# Mutating a minibinder against a transposase zinc-ribbon protein

The target was a bacterial transposase zinc-ribbon domain-containing protein.

Target sequence: MSDITNPIFHDEDLARAHIEKLRWPDGVVCPHCGAPKELIALVERTGKRTKPTPEGKKHRPARKGLYYCNSCREQFTVRVGTVLEKSHIPLHKWLAGFFMMCSSKKGVSAHQLHRSLKLSYKSAWFMAHRIREAMARHHD

Starting binder: EDLIEAIRRARRILDSLPDTRRVRRLRFRLLVMQALFDAITSPEEEEIFRRRLERLEREVERAARQ

Computed backbone of the complex, before any changes:
Amino acid sequence: MSDITNPIFHDEDLARAHIEKLRWPDGVVCPHCGAPKELIALVERTGKRTKPTPEGKKHRPARKGLYYCNSCREQFTVRVGTVLEKSHIPLHKWLAGFFMMCSSKKGVSAHQLHRSLKLSYKSAWFMAHRIREAMARHHD
Amino acid sequence: EDLIEAIRRARRILDSLPDTRRVRRLRFRLLVMQALFDAITSPEEEEIFRRRLERLEREVERAARQ
């Protein structure tokens, strides 16, 4: 279990970059229509920065890995078209959950995910179900 | 080493197949295996990972025949 120290299990930006590099080794491709990287823009946040105050409020990060396809006019992230789609669970926790499943002969329970990844039990149950579904063998 | 070549081989086969839901699921499993490769640090983990990759390869080959 010492392997859970890898930064991709704890840093959301690193996890996202890692998955993007693997999914799109030759540049981003629209998961909706297949448009190549030349038609795809990284969406920068356009929200106004809050000015510094005595309370130290800071602006939000400029990027969240959101892309826009100029061909089909849809937005997407690296999650679209995967079992990770439509989930609020961070990518780094998804990777950690998959790692625990892949490195265990017995599999991983929702209880173990809840404790290890500091997820609510509902989120851990959802994750466990999705990981099992993704890893399920074809049953004849 | 050996695992990396197995991953690449499976990727090439999947790239040659129609974009069905089954193929998308297999691509995602392969993507996860690739993402986790650098996190493997023990012989026990490597053996479990190897078995899962071998199983995935067989499923990819089976999909290529259908």

All structures and effects below came from computational prediction, and no binding was measured.

## The helix faces

Round 1 made Ile48Asn in the binder's helix 3, where isoleucine had rested against the target's Ser103, Ser104 and Lys105. Relative to the parent, the mutation was predicted to strongly disfavor complex formation. No reliable pose emerged, and the parent was kept. In this background, the isoleucine's packing may have been needed to hold helix 3 in place.

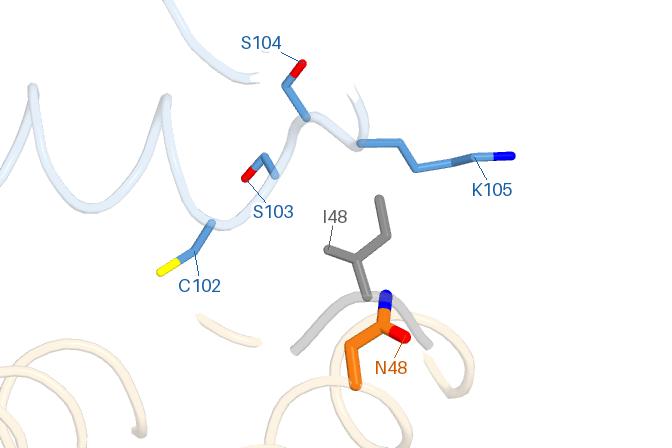
Ile48Asn beside target residues Cys102 to Lys105, with the old side chain gray, the new one orange and the target's residues blue. These views use one predicted model apiece and draw its polar contacts as dashes; the discussion ignores those that don't recur across predictions.

Round 2 tried Ala39Ser in helix 2, where alanine had met the target's Phe9 and Phe99. With serine in place, the modelled binder plausibly bound about as well, and the parent stayed. Serine touched the same rings, suggesting that a small hydroxyl fitted but added little.

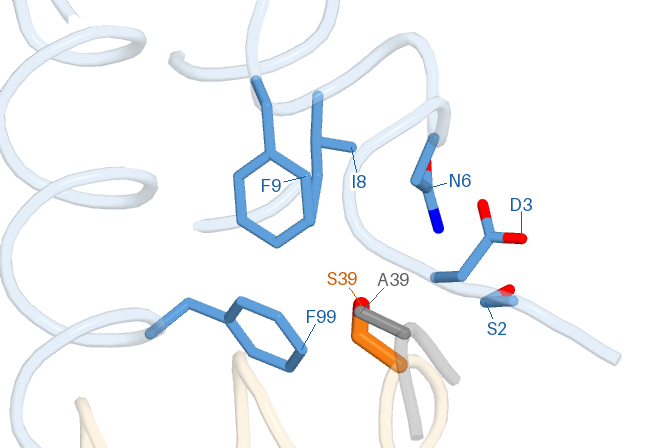
Ala39Ser near the target's Phe9 and Phe99.

Round 3 introduced Leu31Phe in helix 2, replacing a leucine that lay against the target's Leu22 and Arg23. The predicted effect on binding was severely detrimental, and the mutation was dropped. The complex could not be modelled with confidence, perhaps because the rigid ring was too bulky here.

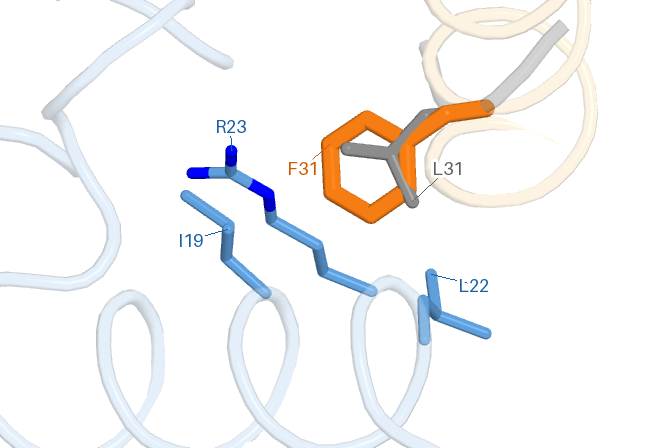
Leu31Phe beside the target's Ile19, Leu22 and Arg23.

Round 4 paired Arg11Ile in helix 1 with Arg55Gln in helix 3. Arg11 had hydrogen-bonded to the backbone of the target's Leu22, while Arg55 had leaned on the like-charged target Arg137. In the prediction, the pair seemed to greatly disfavor complex formation, and it was discarded. No dependable pose remained. Isoleucine's side chain cannot donate a hydrogen bond, a possible cause, although neither mutation was tested alone.

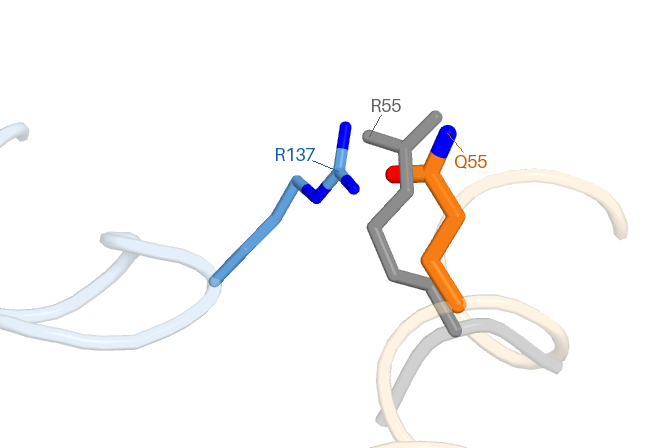
Arg55Gln near the target's Arg137.

## The loop and its flanking helices

Round 5 made Ile40Val in the loop after helix 2, where isoleucine had only grazed the target's Phe99. The resulting binder was expected to bind better and became the parent. Valine packed against the target's Asp3 and Phe99, and the binder's Arg24 gained contact with target Gly81 and Thr82, though some contacts elsewhere lapsed. The shorter side chain may have let the loop settle more comfortably.

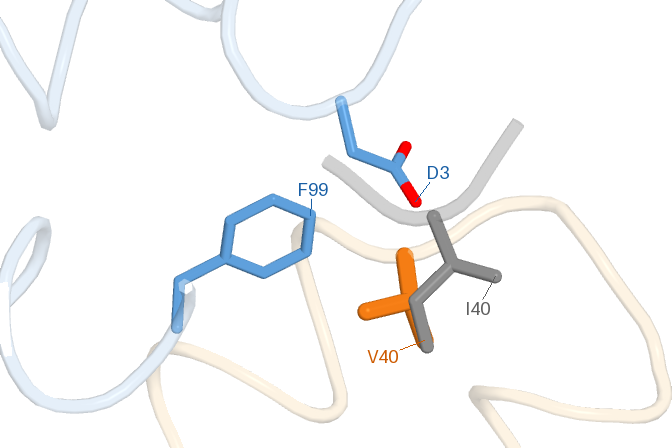
Ile40Val beside the target's Asp3 and Phe99.

Round 6 combined Ala35Ile in helix 2 with Arg62Ala in helix 3. Ala35 had brushed the target's Ile8, His18, Ile19, Leu22 and Leu95; Arg62 had touched target Asp140 and hydrogen-bonded to the His139 backbone. The computed effect on binding was very unfavorable, so the parent stood. The pose shifted, Ile35 met the target's Leu22 and Phe98, and Ala62 had no lasting partner. Adding bulk while releasing a distant tether may have unsettled this parent.

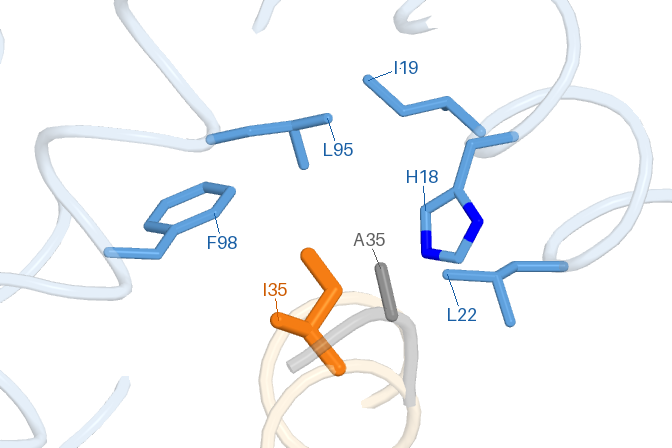
Ala35Ile among the target's His18, Ile19, Leu22, Leu95 and Phe98.

Round 7 tried Ala39His, at an alanine now in only faint contact with the target's Asp3, Asn6, Ile8 and Phe9. Compared with the parent, histidine was predicted to strongly disfavor complex formation and was not retained. It hydrogen-bonded to target Asn6 and touched Ile8, while the binder's Arg24 left target Gly81 and Thr82. These contacts did not readily explain so large a decline.

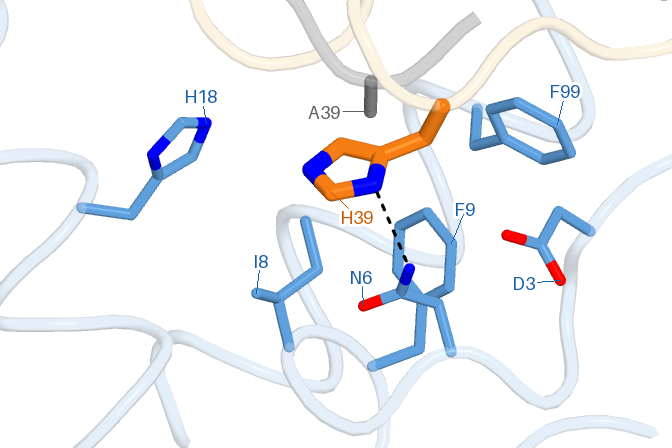
Ala39His near the target's Asn6, Ile8 and Phe9.

Round 8 made Phe49Trp and Glu59Arg, both in helix 3. Phe49 had rested on the target's Cys102, and Glu59 had scarcely reached target His138. With both in place, the modelled binder plausibly bound worse, and the parent remained. Trp49 kept the Cys102 contact and Arg59 hydrogen-bonded to the target's Ala136 backbone. However, the pose moved, separating binder Leu31 from target Ile19 and binder Val40 from target Phe99. That lost packing may have outweighed the new bond.

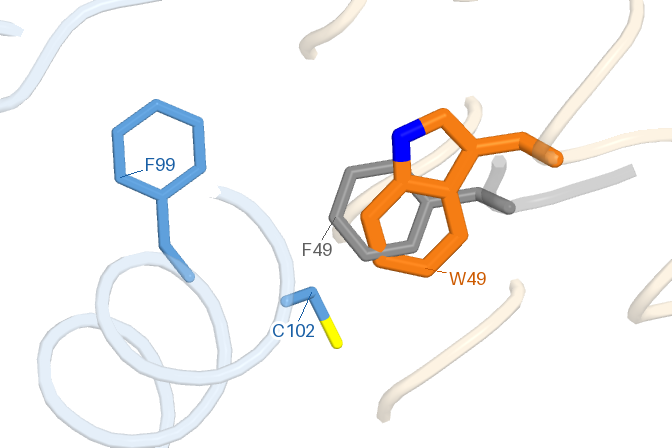
Phe49Trp near the target's Phe99 and Cys102.

Round 9 joined Leu36Arg in helix 2 to Glu45Asp in helix 3. Leu36 had nestled against the target's Phe9, Phe98 and Phe99; Glu45 had touched Phe99 and sat near the like-charged target Asp3. The predicted effect on binding was highly detrimental, and both were dropped. No trustworthy pose was found. Burying a charge among phenylalanines seemed the likelier problem, though the mutations were not separated.

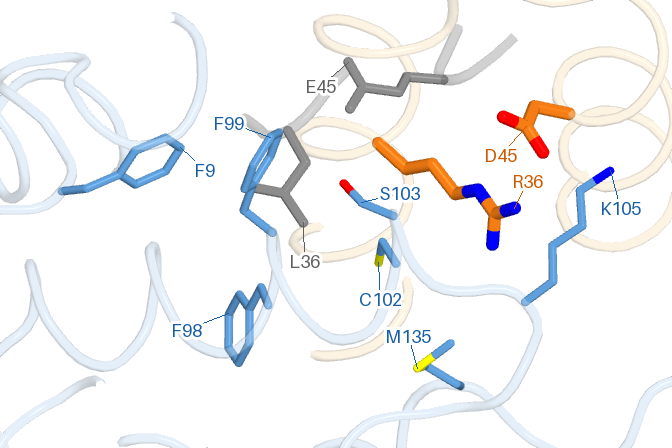
Leu36Arg and Glu45Asp with the target's Phe9, Phe98, Phe99 and Ser103.

## The central stretch of helix 2 and its neighbors

Round 10 made Arg29Lys and Gln34Met in helix 2. Arg29 had packed against the target's Ala134 and hydrogen-bonded to its backbone, while Gln34 had touched target Leu22. Against the parent, the pair was computed to greatly disfavor complex formation and was set aside. The binder took a different pose, with Lys29 lacking a stable partner and Met34 on the target's His138. Either substitution could have loosened the original arrangement.

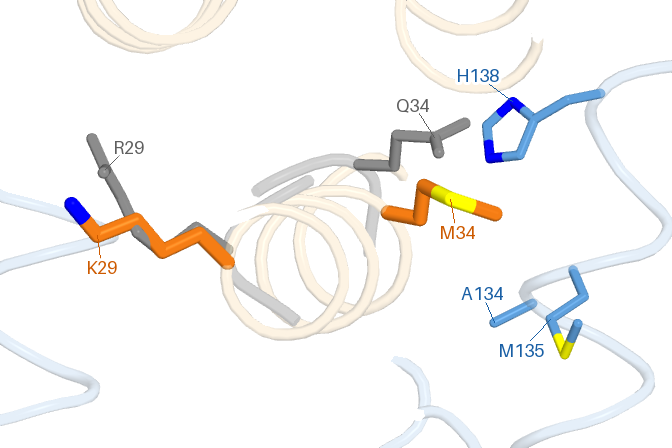
Gln34Met and Arg29Lys near the target's Ala134, Met135 and His138, with the old binder laid onto the new pose.

Round 11 tried Arg29Leu with Val32Ile. Arg29 again started against the target's Ala134, and Val32 against target Leu95 and Phe98. This binder was expected to bind better and became the parent. Leu29 gave up the hydrogen bond but packed on both Ala134 and Phe98, while Ile32 kept valine's partners. The binder's Leu36 also reached target Leu95. Together, the mutations probably covered this nonpolar surface more fully.

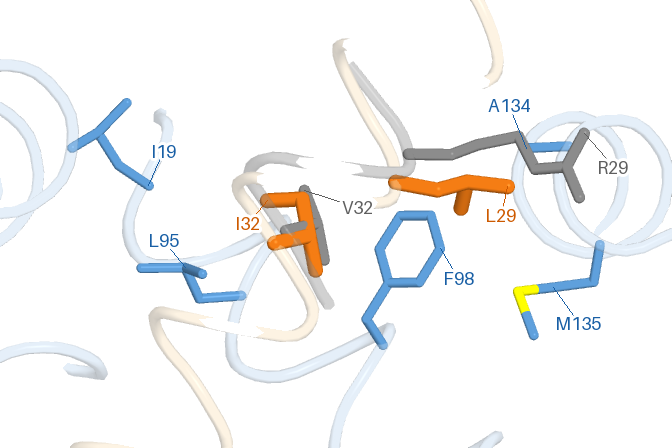
Arg29Leu and Val32Ile beside the target's Leu95, Phe98 and Ala134.

Round 12 combined Ala35Ile and Ile48Asn. Ala35 had lightly touched the target's Ile8, His18, Ile19, Leu22 and Leu95, and Ile48 now only skimmed target Cys102. The predicted effect on binding was favorable, and both were carried forward. In a shifted pose, Ile35 packed against His18, Ile19, Leu22 and Leu95. Asn48 lay along target Ser103 to Lys105 and hydrogen-bonded to the Ser103 backbone.

Each mutation had appeared in a much poorer design earlier. Here, Ile48 had little packing left to lose, Arg62 was retained, and positions 29 and 32 had changed. Any of these differences might have let a nonpolar residue fill the hydrophobic patch while a polar one engaged the target loop.

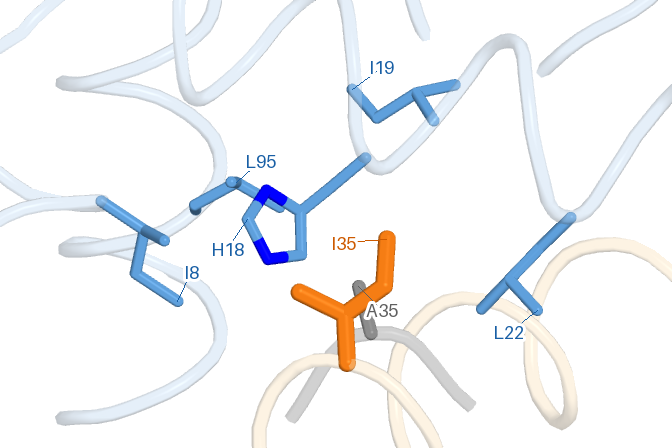
Ala35Ile among the target's His18, Ile19, Leu22 and Leu95.

Round 13 revisited Ala39His, with alanine now packed against the target's Asn6, Phe9 and Phe99. Relative to this parent, the mutation was predicted to favor complex formation, and it was adopted. Histidine kept those partners, added target Ile8, and both touched and hydrogen-bonded to target Asp3. Unlike in round 7, it packed on the phenylalanines, suggesting that the intervening mutations had positioned it to use both its ring surface and its polarity.

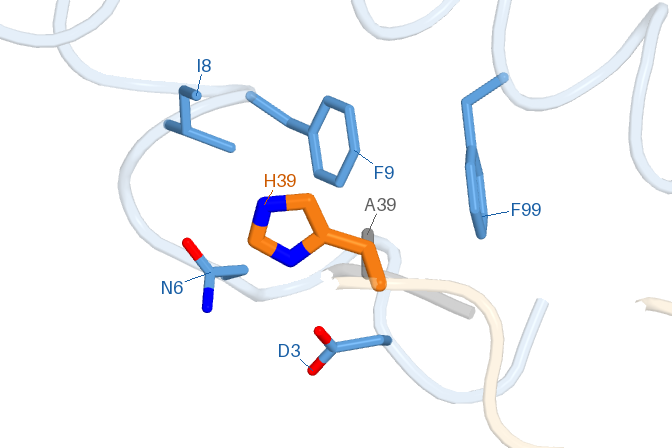
Ala39His among the target's Asp3, Asn6, Ile8, Phe9 and Phe99.

## The interface margins and helix 3

Round 14 made Glu5Arg in helix 1 and Thr41Arg in the loop. Glu5 had no persistent target contact, and Thr41 had grazed the target's Ser2 and Asp3. With the pair in place, the modelled binder plausibly bound about the same, so the parent stayed. Arg5 remained unengaged, and Arg41 formed a salt bridge with Asp3. Such a bridge may be worth little at an edge where water competes for both charges.

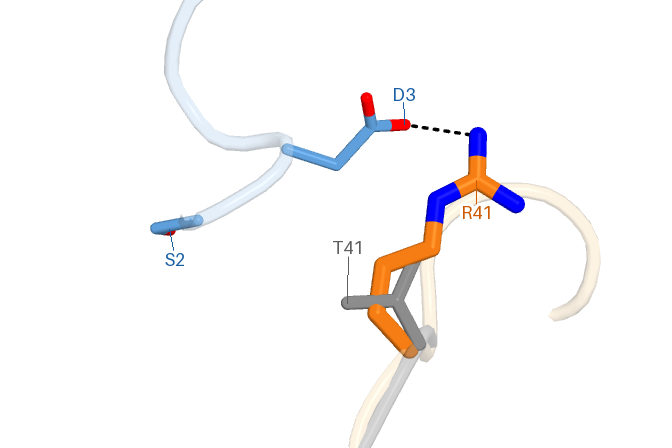
Thr41Arg near the target's Ser2 and Asp3.

Round 15 tried Leu31Ile and Phe37Tyr in helix 2. Leu31 had contacted the target's Ile19, Leu22 and Arg23, whereas Phe37 had no regular partner. The computed effect on binding was roughly neutral, and neither was kept. Ile31 held Leu22 and Arg23 but lost Ile19, and Tyr37 stayed clear of the target. Position 31 apparently accepted a leucine-sized side chain more easily than round 3's ring.

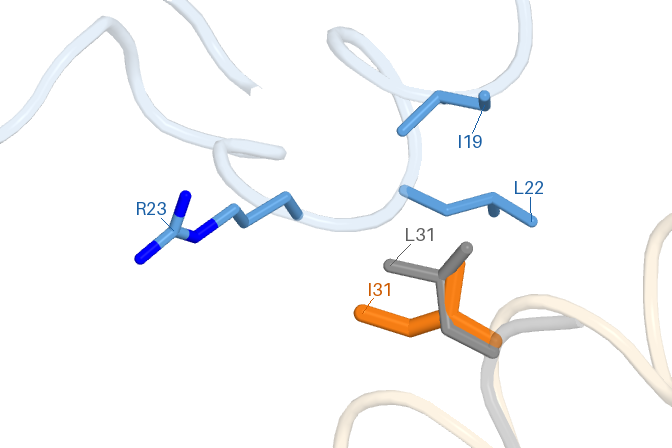
Leu31Ile beside the target's Ile19, Leu22 and Arg23.

Round 16 paired Leu29Lys with Glu59Met. Leu29 had packed against the target's Phe98, Ala134 and Met135, and Glu59 against target Arg137. Compared with the parent, the pair was predicted to strongly disfavor complex formation and was rejected. In a different pose, Lys29 touched Ala134 and hydrogen-bonded to target His138, while Met59 found no consistent partner. Both designs with Lys29 had changed pose, hinting that lysine suited this site poorly, although each carried another mutation.

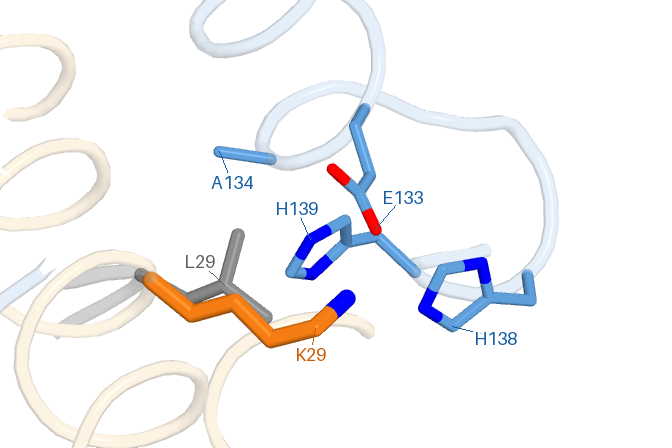
Leu29Lys near the target's Ala134 and His138, with the old binder laid onto the new pose.

Round 17 made Arg52Trp and Glu59Trp in helix 3. Arg52 had hydrogen-bonded to the target backbone at Met101, Cys102, Ser104 and Lys105 and packed on Cys102 and Met135; Glu59 had touched target Arg137. The doubly mutated binder was expected to bind worse, and the parent remained. Trp52 preserved the packing but none of those hydrogen bonds, and Trp59 spread over target Met135 to Arg137. The added surface probably failed to replace arginine's bonds to backbone carbonyls.

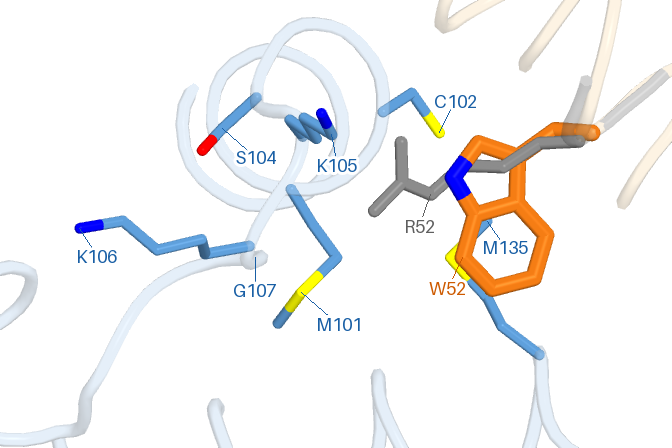
Arg52Trp beside the target's Met101, Cys102, Ser104, Lys105 and Met135.

Round 18 combined Ile35Val with Arg52Asp. Ile35 had contacted the target's His18, Ile19, Leu22 and Leu95, and Arg52 had held the same backbone network as before. The predicted effect on binding was severely detrimental, and both were discarded. Val35 retained only Leu22 and Leu95, and Asp52 only target Met135. A carboxylate cannot donate hydrogen bonds to carbonyls and may repel them, though the smaller valine could also have contributed.

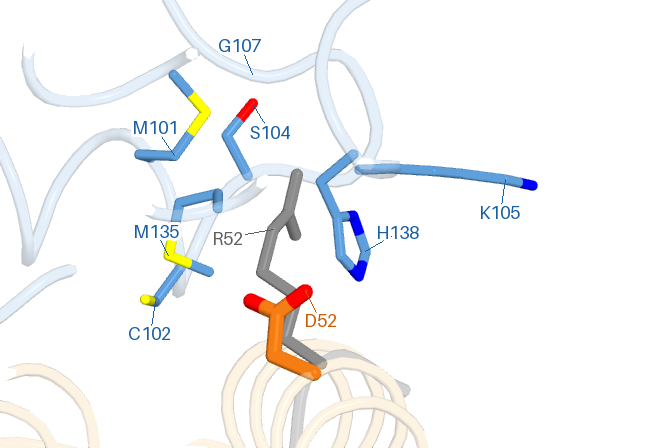
Arg52Asp near the target's Met101, Cys102, Ser104, Lys105 and Met135.

## The complete interface

The best design came from round 13 and carried Arg29Leu, Val32Ile, Ala35Ile, Ala39His, Ile40Val and Ile48Asn. It was predicted to bind far better than the starting binder, with a confidently modelled interface.

Final binder: EDLIEAIRRARRILDSLPDTRRVRRLRFLLLIMQILFDHVTSPEEEENFRRRLERLEREVERAARQ

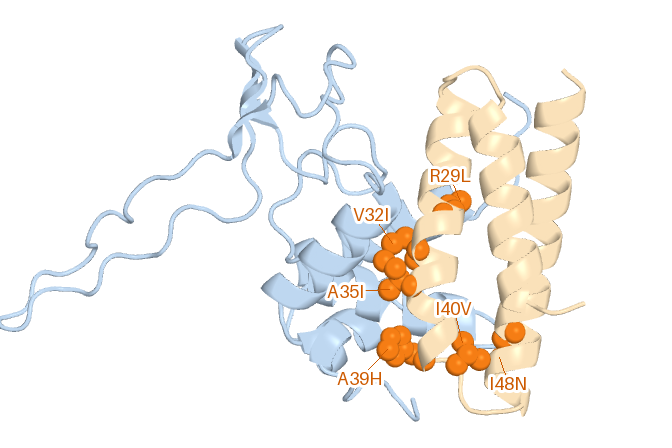
The final complex, with the target pale blue, the binder pale orange and the side chains that differ from the start as orange spheres.

The predictions favored a hydrophobic face on the binder's helix 2. Phe28, Leu29, Ile32 and Leu36 surrounded the target's Phe98, with Leu36 extending to Phe9 and Phe99. Medium-sized aliphatic residues at binder positions 31 and 35 covered the patch around target Ile19 and Leu22. In the loop, valine was preferred to isoleucine at 40.

Around that face, the predictions favored hydrogen-bond donors aimed at the target's backbone: Arg52 toward the Met101 to Lys105 stretch, Asn48 toward Ser103, and Arg11 toward Leu22. Histidine at 39 linked the target's Asp3 to the aromatic patch. Ile35, His39 and Asn48 appeared in improved designs only after the central packing had changed, so they are best treated as dependent on context.

The predictions argued against phenylalanine at 31 and, on the evidence of paired mutations, against lysine at 29, arginine at 36, and replacing Arg11 or Arg52. An extra salt bridge at the rim brought no evident gain. What they favored was close nonpolar packing in the center, with the backbone hydrogen bonds around it kept intact.